# Antibody Fv designs against a HicA family toxin

The binder, an antibody Fv, covers a surface of a HicA family addiction module toxin made up of several strands, a glycine-rich loop, a second loop and one face of a helix. All structures and binding outcomes described here are computational predictions rather than measurements.

Target sequence: MKVKQFIQKLRKVGVEIVEGRGKGGHVLAKYNGKQTTIPIHGDADMGNIFLKKICKQLGIKFEDI

Starting Fv: VH: QVQLVQSGAEVKKPGSSVKVSCKASGGSLSTTPVSWVRQAPGQGLEWMGWIYATVDYANYAQKFQGRVIITADESSNTAYMELNSLKSEDTAVYYCAKAPGFSEEEEYEDVGGALAIWGQGTMVTVSS VL: DIVLTQTPLSLPVSLGDQASISCRSSQSLLLSDGTNSLHWYLQKPGQSPKLLIYKASNRLSGVPDRFSGSGSGTDFTLKISRVEAEDLGVYFCSQVSSTFRTTFGAGTKLELK

Binder residues carry the prefix H: (heavy chain) or L: (light chain) and are numbered sequentially along each chain. Residues without a prefix belong to the target. Each design is made from, and compared with, the incumbent, meaning the best design so far.

Design 1. H:Y108F, in CDR-H3, leaves predicted affinity about the same. H:Tyr108 hydrogen-bonds to the backbone of Gly24 in the glycine-rich loop, whereas phenylalanine lacks the hydroxyl and only grazes Gly22. That bond appears dispensable, and the starting Fv remains the incumbent.

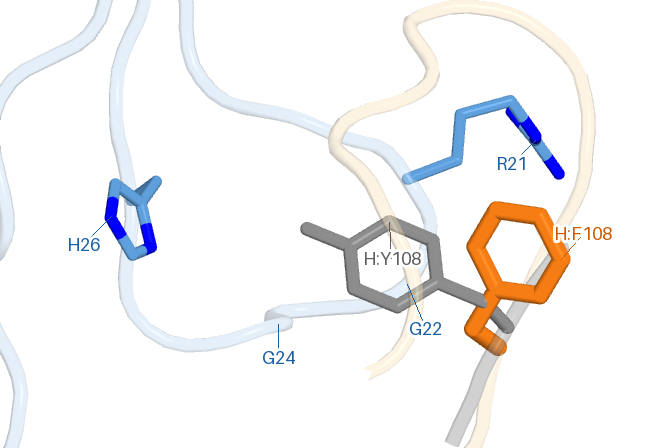
H:Y108F near Arg21, Gly22 and Gly24, with the old side chain gray, the new one orange and target residues blue. Dashes in these pictures mark polar contacts in a single prediction; the text counts only contacts that most of the models share.

Design 2. With H:T54Y in CDR-H2, the modelled interaction is no stronger or weaker. Threonine rests against Thr36 and Gln57. Tyrosine lies along the strand from Gln35 to Thr37 and hydrogen-bonds to Gln35, but gives up Gln57. The exchange seems even, and the mutation is not kept.

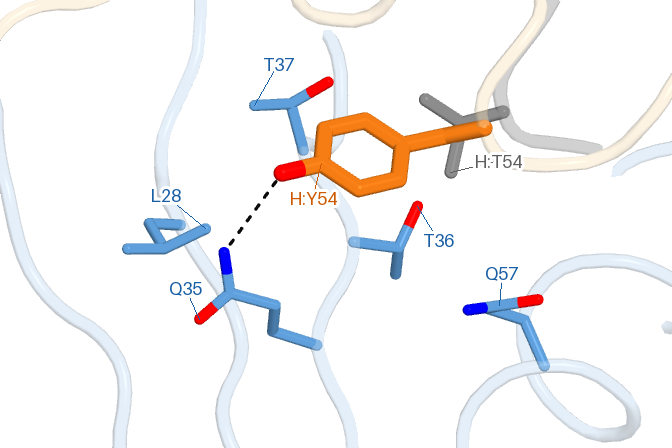
H:T54Y with Gln35, Thr36, Thr37 and Gln57.

Design 3. H:V55D, also in CDR-H2, is expected to make a far weaker binder. Valine sits against Phe50, Lys53 and Ile54 on the helix, and with aspartate the model cannot place the Fv reliably. Burying a carboxylate against this largely nonpolar patch probably costs more than Lys53 can repay. Valine stays.

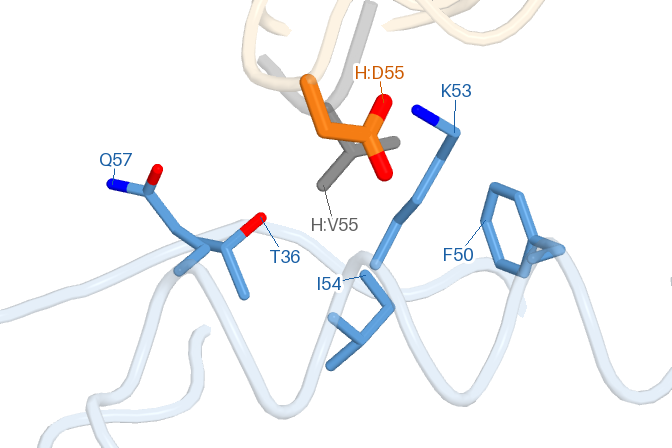
H:V55D laid onto the incumbent's pose, beside Phe50, Lys53 and Ile54.

Design 4. H:Y57F makes no real difference to predicted affinity. Either ring at this CDR-H2 position lies on Ile49, Phe50 and Lys53, which suggests that the hydroxyl contributes little. A new bond from the H:Asp56 backbone to Lys53 brings no evident benefit, and the incumbent stands.

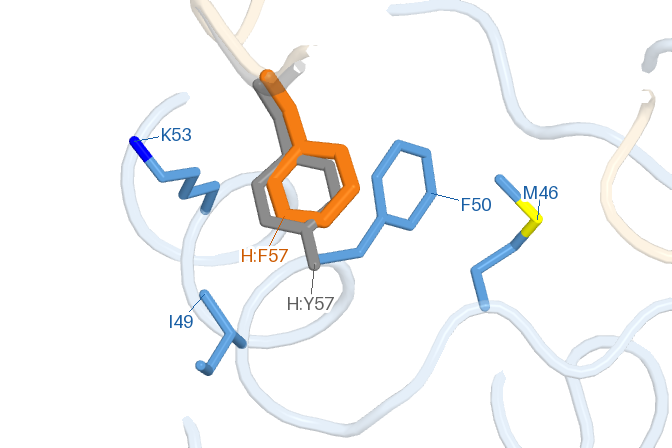
H:Y57F with Ile49, Phe50 and Lys53.

Design 5. After H:S30N in CDR-H1, the Fv is about as likely to bind, by the model. Serine and asparagine both merely brush Thr37, so a small polar swap has little to act on here. It is not carried forward.

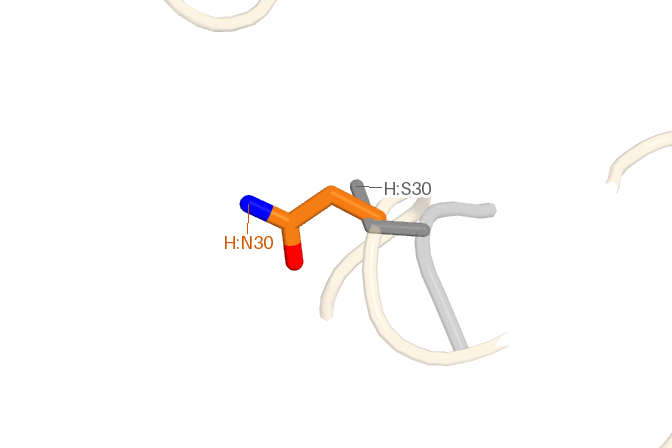
H:S30N, with no target residue close enough to be drawn.

Design 6. H:A99E, at the base of CDR-H3, improves the modelled interface. Alanine makes no lasting contact, while glutamate reaches His26 and His41 and hydrogen-bonds to the latter. A carboxylate is a good partner for histidine, which plausibly explains the gain. Elsewhere, H:Tyr52 loses its bond to His26, the H:Asp56 backbone bonds to Lys53, and the light chain picks up Asp43 and Ala44. This becomes the incumbent.

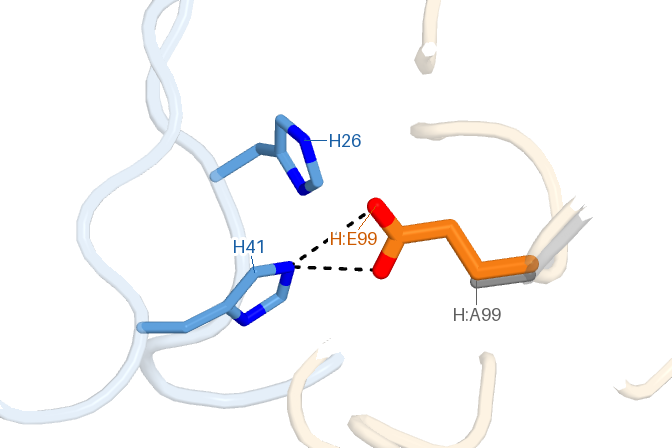
H:A99E with His26 and His41.

Design 7. With H:P33M in CDR-H1, predicted affinity is higher. Proline just touches His26, and methionine makes similarly faint contact with Pro39 and Met46. A flexible nonpolar side chain may suit those neighbours, but the contacts do not clearly explain the gain. The new incumbent carries H:P33M and H:A99E.

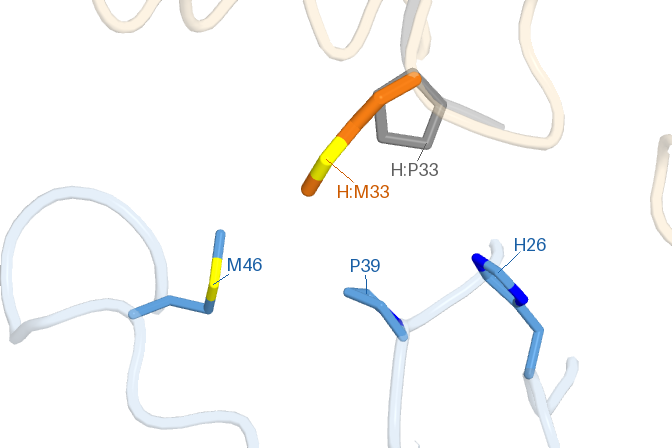
H:P33M with His26, Pro39 and Met46.

Design 8. H:E99K makes the modelled interaction much weaker. In the incumbent, this CDR-H3 glutamate only skims His26. Lysine presses against it more fully, while H:Tyr108 loses Gly20 and Arg21, and H:Thr54 its bond to Thr36. Since glutamate also beats alanine, the likely problem is a positive charge beside the histidines and the basic glycine-rich loop. Glutamate is retained.

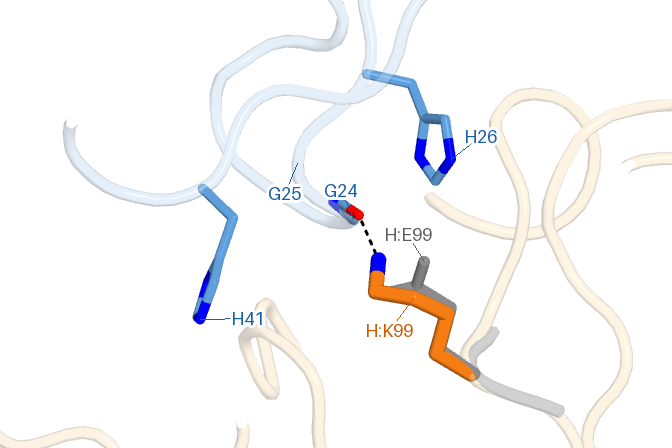
H:E99K with Gly24, Gly25, His26 and His41.

Design 9. H:F102W, in CDR-H3, is expected to bind about as well as the incumbent. Phenylalanine covers Glu19, Gly20, His26, Val27, Leu28 and Thr37. Tryptophan keeps all of these and adds Val18, including a bond to its backbone. However, H:Glu104 loses Val18 and its salt bridge with Lys30, perhaps cancelling the benefit. Phenylalanine stays.

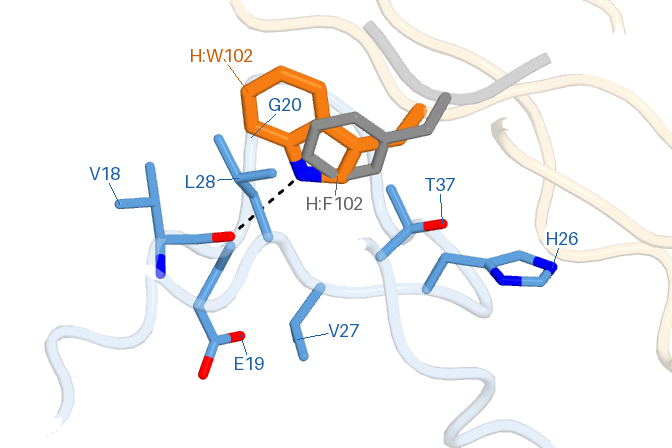
H:F102W with Val18, Gly20, His26, Leu28 and Thr37.

Design 10. L:T99R leaves the modelled interface on a par with the incumbent's. This CDR-L3 threonine is at the fringe of Asp45 and Met46. Arginine leans on Met46 and bonds to the Asp45 backbone without forming a salt bridge. These additions may be too peripheral to matter, and the mutation is dropped.

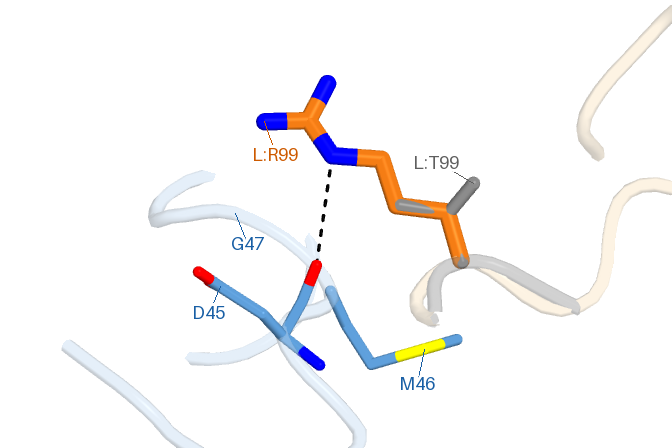
L:T99R with Asp45 and Met46.

Design 11. H:Y57R + L:L31G + L:S32V is far less likely to bind, by the model, which finds no dependable arrangement for the complex. In the incumbent, H:Tyr57 covers Ile49, Phe50 and Lys53, while in CDR-L1, L:Leu31 meets Gly42 and Asp43 and L:Ser32 hydrogen-bonds to Asp43. The mutations bring positive charge toward Lys53, strip away the leucine side chain and remove the serine hydroxyl. Any of these could be responsible, and none is kept.

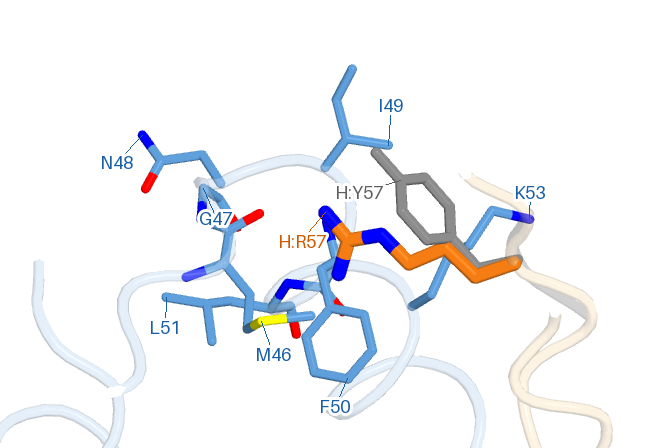
H:Y57R laid onto the incumbent's pose, near Ile49, Phe50 and Lys53.

Design 12. Predicted affinity holds steady with L:S98N. This CDR-L3 residue bonds to Asp45 backbone to backbone, which asparagine does just as serine does. The incumbent is unchanged.

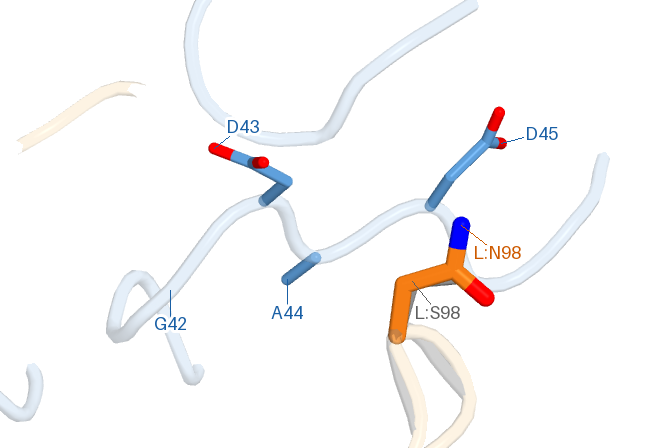
L:S98N with Asp43, Ala44 and Asp45.

Design 13. H:M33L + H:Y52M + L:L31N leaves the modelled interaction about as strong as before. H:Leu33 loses methionine's light touch on Pro39 and Met46. In CDR-H2, H:Met52 keeps tyrosine's packing on Thr37 and Phe50, but neither its bonds to Thr37 nor its contact with Pro39. L:Asn31 retains Gly42 and lets go of Asp43. New contacts, from H:Trp50 to Phe50 and from H:Thr54 to Gln57, may compensate. The set is not adopted.

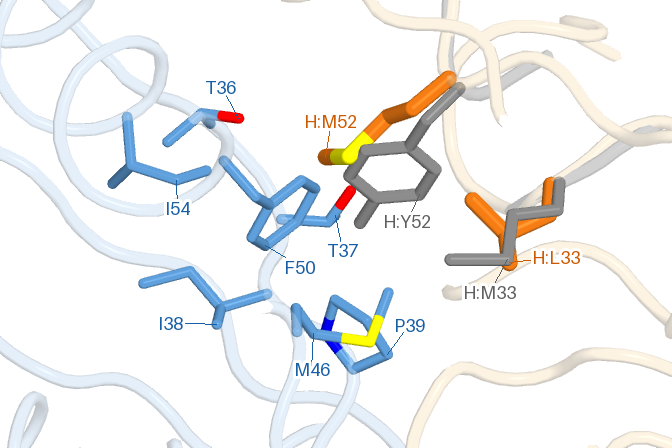
H:Y52M and H:M33L with Thr37, Pro39, Met46 and Phe50.

Design 14. With H:E107V in CDR-H3, the Fv is expected to be neither a stronger nor a weaker binder. Glutamate lies against Arg21, but valine has no stable partner, and the backbone bonds from H:Ser103 and H:Glu105 to Arg21 disappear too. The grip on Arg21 therefore seems to count for little. Glutamate remains.

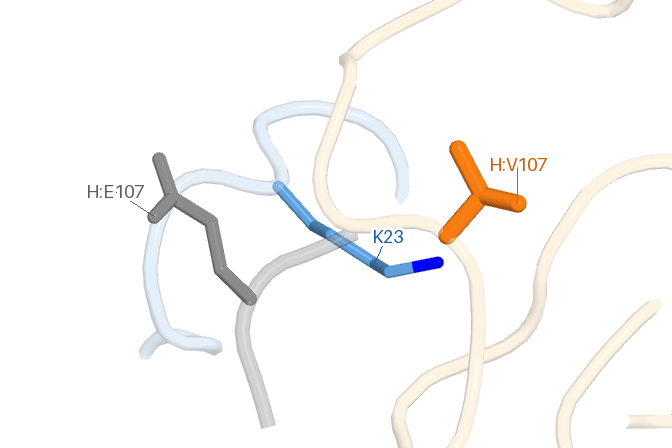
H:E107V near Lys23, with the old binder laid onto the new pose.

Design 15. Under H:F102P + H:E105Y + H:G112Y, all in CDR-H3, the modelled interface deteriorates sharply. H:Pro102 gives up phenylalanine's broad footprint and only brushes Arg21 and His26. H:Tyr105 loses the backbone bond to Arg21, while H:Tyr112 contacts His41 more fully than glycine does. Design 14 loses that same bond harmlessly, so the missing ring is a likely cause, although no variant isolates it. All are discarded.

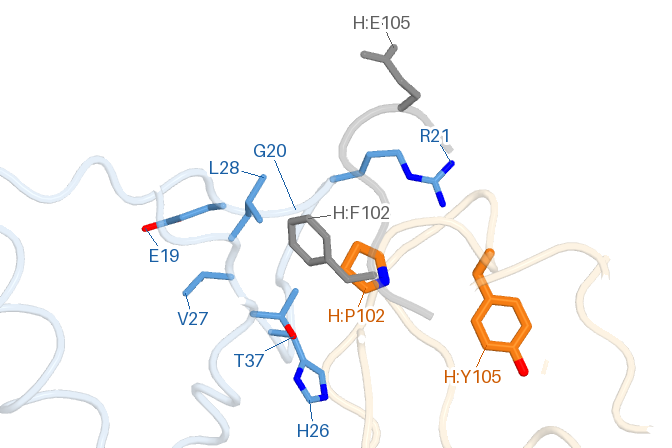
H:F102P and H:E105Y with Arg21, His26, Leu28 and Thr37.

Design 16. H:W50A, in CDR-H2, has little effect on predicted affinity. Tryptophan rests on Met46, which alanine cannot reach. H:Tyr57 now contacts Met46, which may be why losing so large a side chain is tolerated. The incumbent keeps its tryptophan.

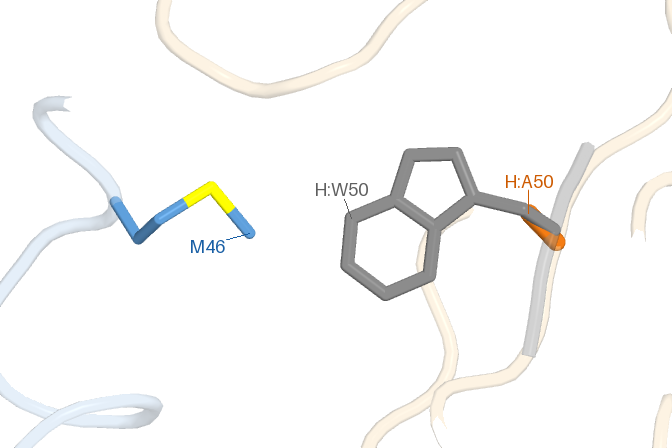
H:W50A with Met46.

Design 17. With H:Y52H + H:V55I + H:L115F, the modelled interaction gets stronger. H:His52 preserves tyrosine's contact with Phe50 and its bond to the Thr37 backbone, but loses Pro39 and the other Thr37 contacts. H:Ile55 holds valine's patch of Phe50, Lys53 and Ile54 and extends to Gln57. Position H:115, in CDR-H3, has no consistent target contact either way. As in design 13, H:Trp50 gains Phe50 and H:Thr54 gains Gln57. Fuller coverage of the helix by isoleucine is a plausible reason, but no single mutation can be credited. The whole set joins the incumbent.

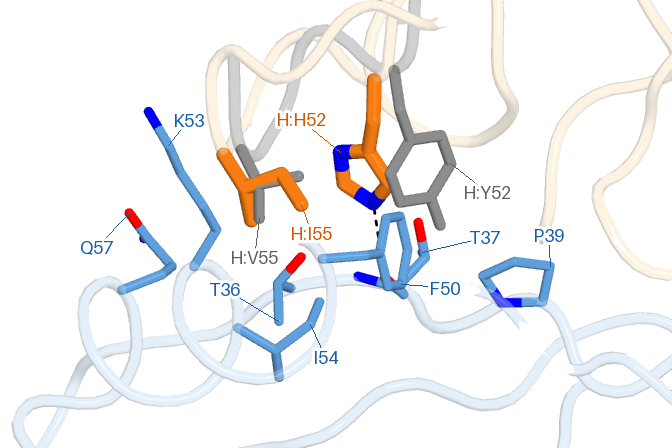
H:V55I and H:Y52H with Thr37, Phe50, Lys53, Ile54 and Gln57.

Design 18. L:T99V leaves predicted affinity essentially level. Valine settles on Met46, which threonine barely reaches. The light chain gains contacts with His41, while H:Glu99 loses a bond to His26 and L:Ser32 its backbone bond to Asp43. As with arginine here, closer contact with Met46 yields no net benefit, and the mutation is not kept.

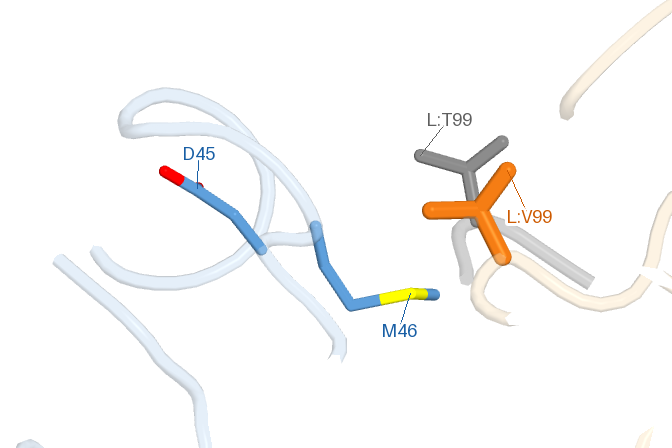
L:T99V with Asp45 and Met46.

The best design overall is design 17, which carries H:P33M + H:Y52H + H:V55I + H:A99E + H:L115F. It is expected to be a much stronger binder than the starting Fv, and its interface is predicted with confidence.

Final Fv: VH: QVQLVQSGAEVKKPGSSVKVSCKASGGSLSTTMVSWVRQAPGQGLEWMGWIHATIDYANYAQKFQGRVIITADESSNTAYMELNSLKSEDTAVYYCAKEPGFSEEEEYEDVGGAFAIWGQGTMVTVSS VL: DIVLTQTPLSLPVSLGDQASISCRSSQSLLLSDGTNSLHWYLQKPGQSPKLLIYKASNRLSGVPDRFSGSGSGTDFTLKISRVEAEDLGVYFCSQVSSTFRTTFGAGTKLELK

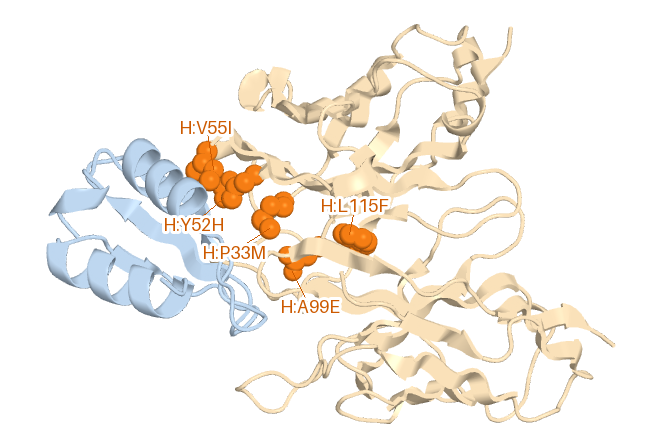
The final complex, with the target pale blue, the binder pale orange and the side chains that differ from the start as orange spheres.

Against this target, the predictions favor nonpolar cover for the helix face from Ile49 to Ile54, with isoleucine or valine at H:55 and an aromatic ring at H:57. They favor a large aromatic at H:102 over His26, Leu28 and Thr37, glutamate at H:99 near His26 and His41, and methionine over proline at H:33. In the best design, H:His52 bridges Thr37 and Phe50, L:Ser32 bonds to Asp43, and L:Phe100 covers Pro39, His41 and Met46, though none of these is tested alone.

The substitutions tried at H:30, H:50, H:54, H:107, H:108, L:98 and L:99 barely move predicted affinity, so added contacts do not guarantee a gain. The predictions argue against aspartate at H:55 and lysine at H:99. Less certainly, because the evidence comes from combined mutations, they also argue against removing the ring at H:102, or replacing the ring at H:57 together with the CDR-L1 side chains that meet Asp43.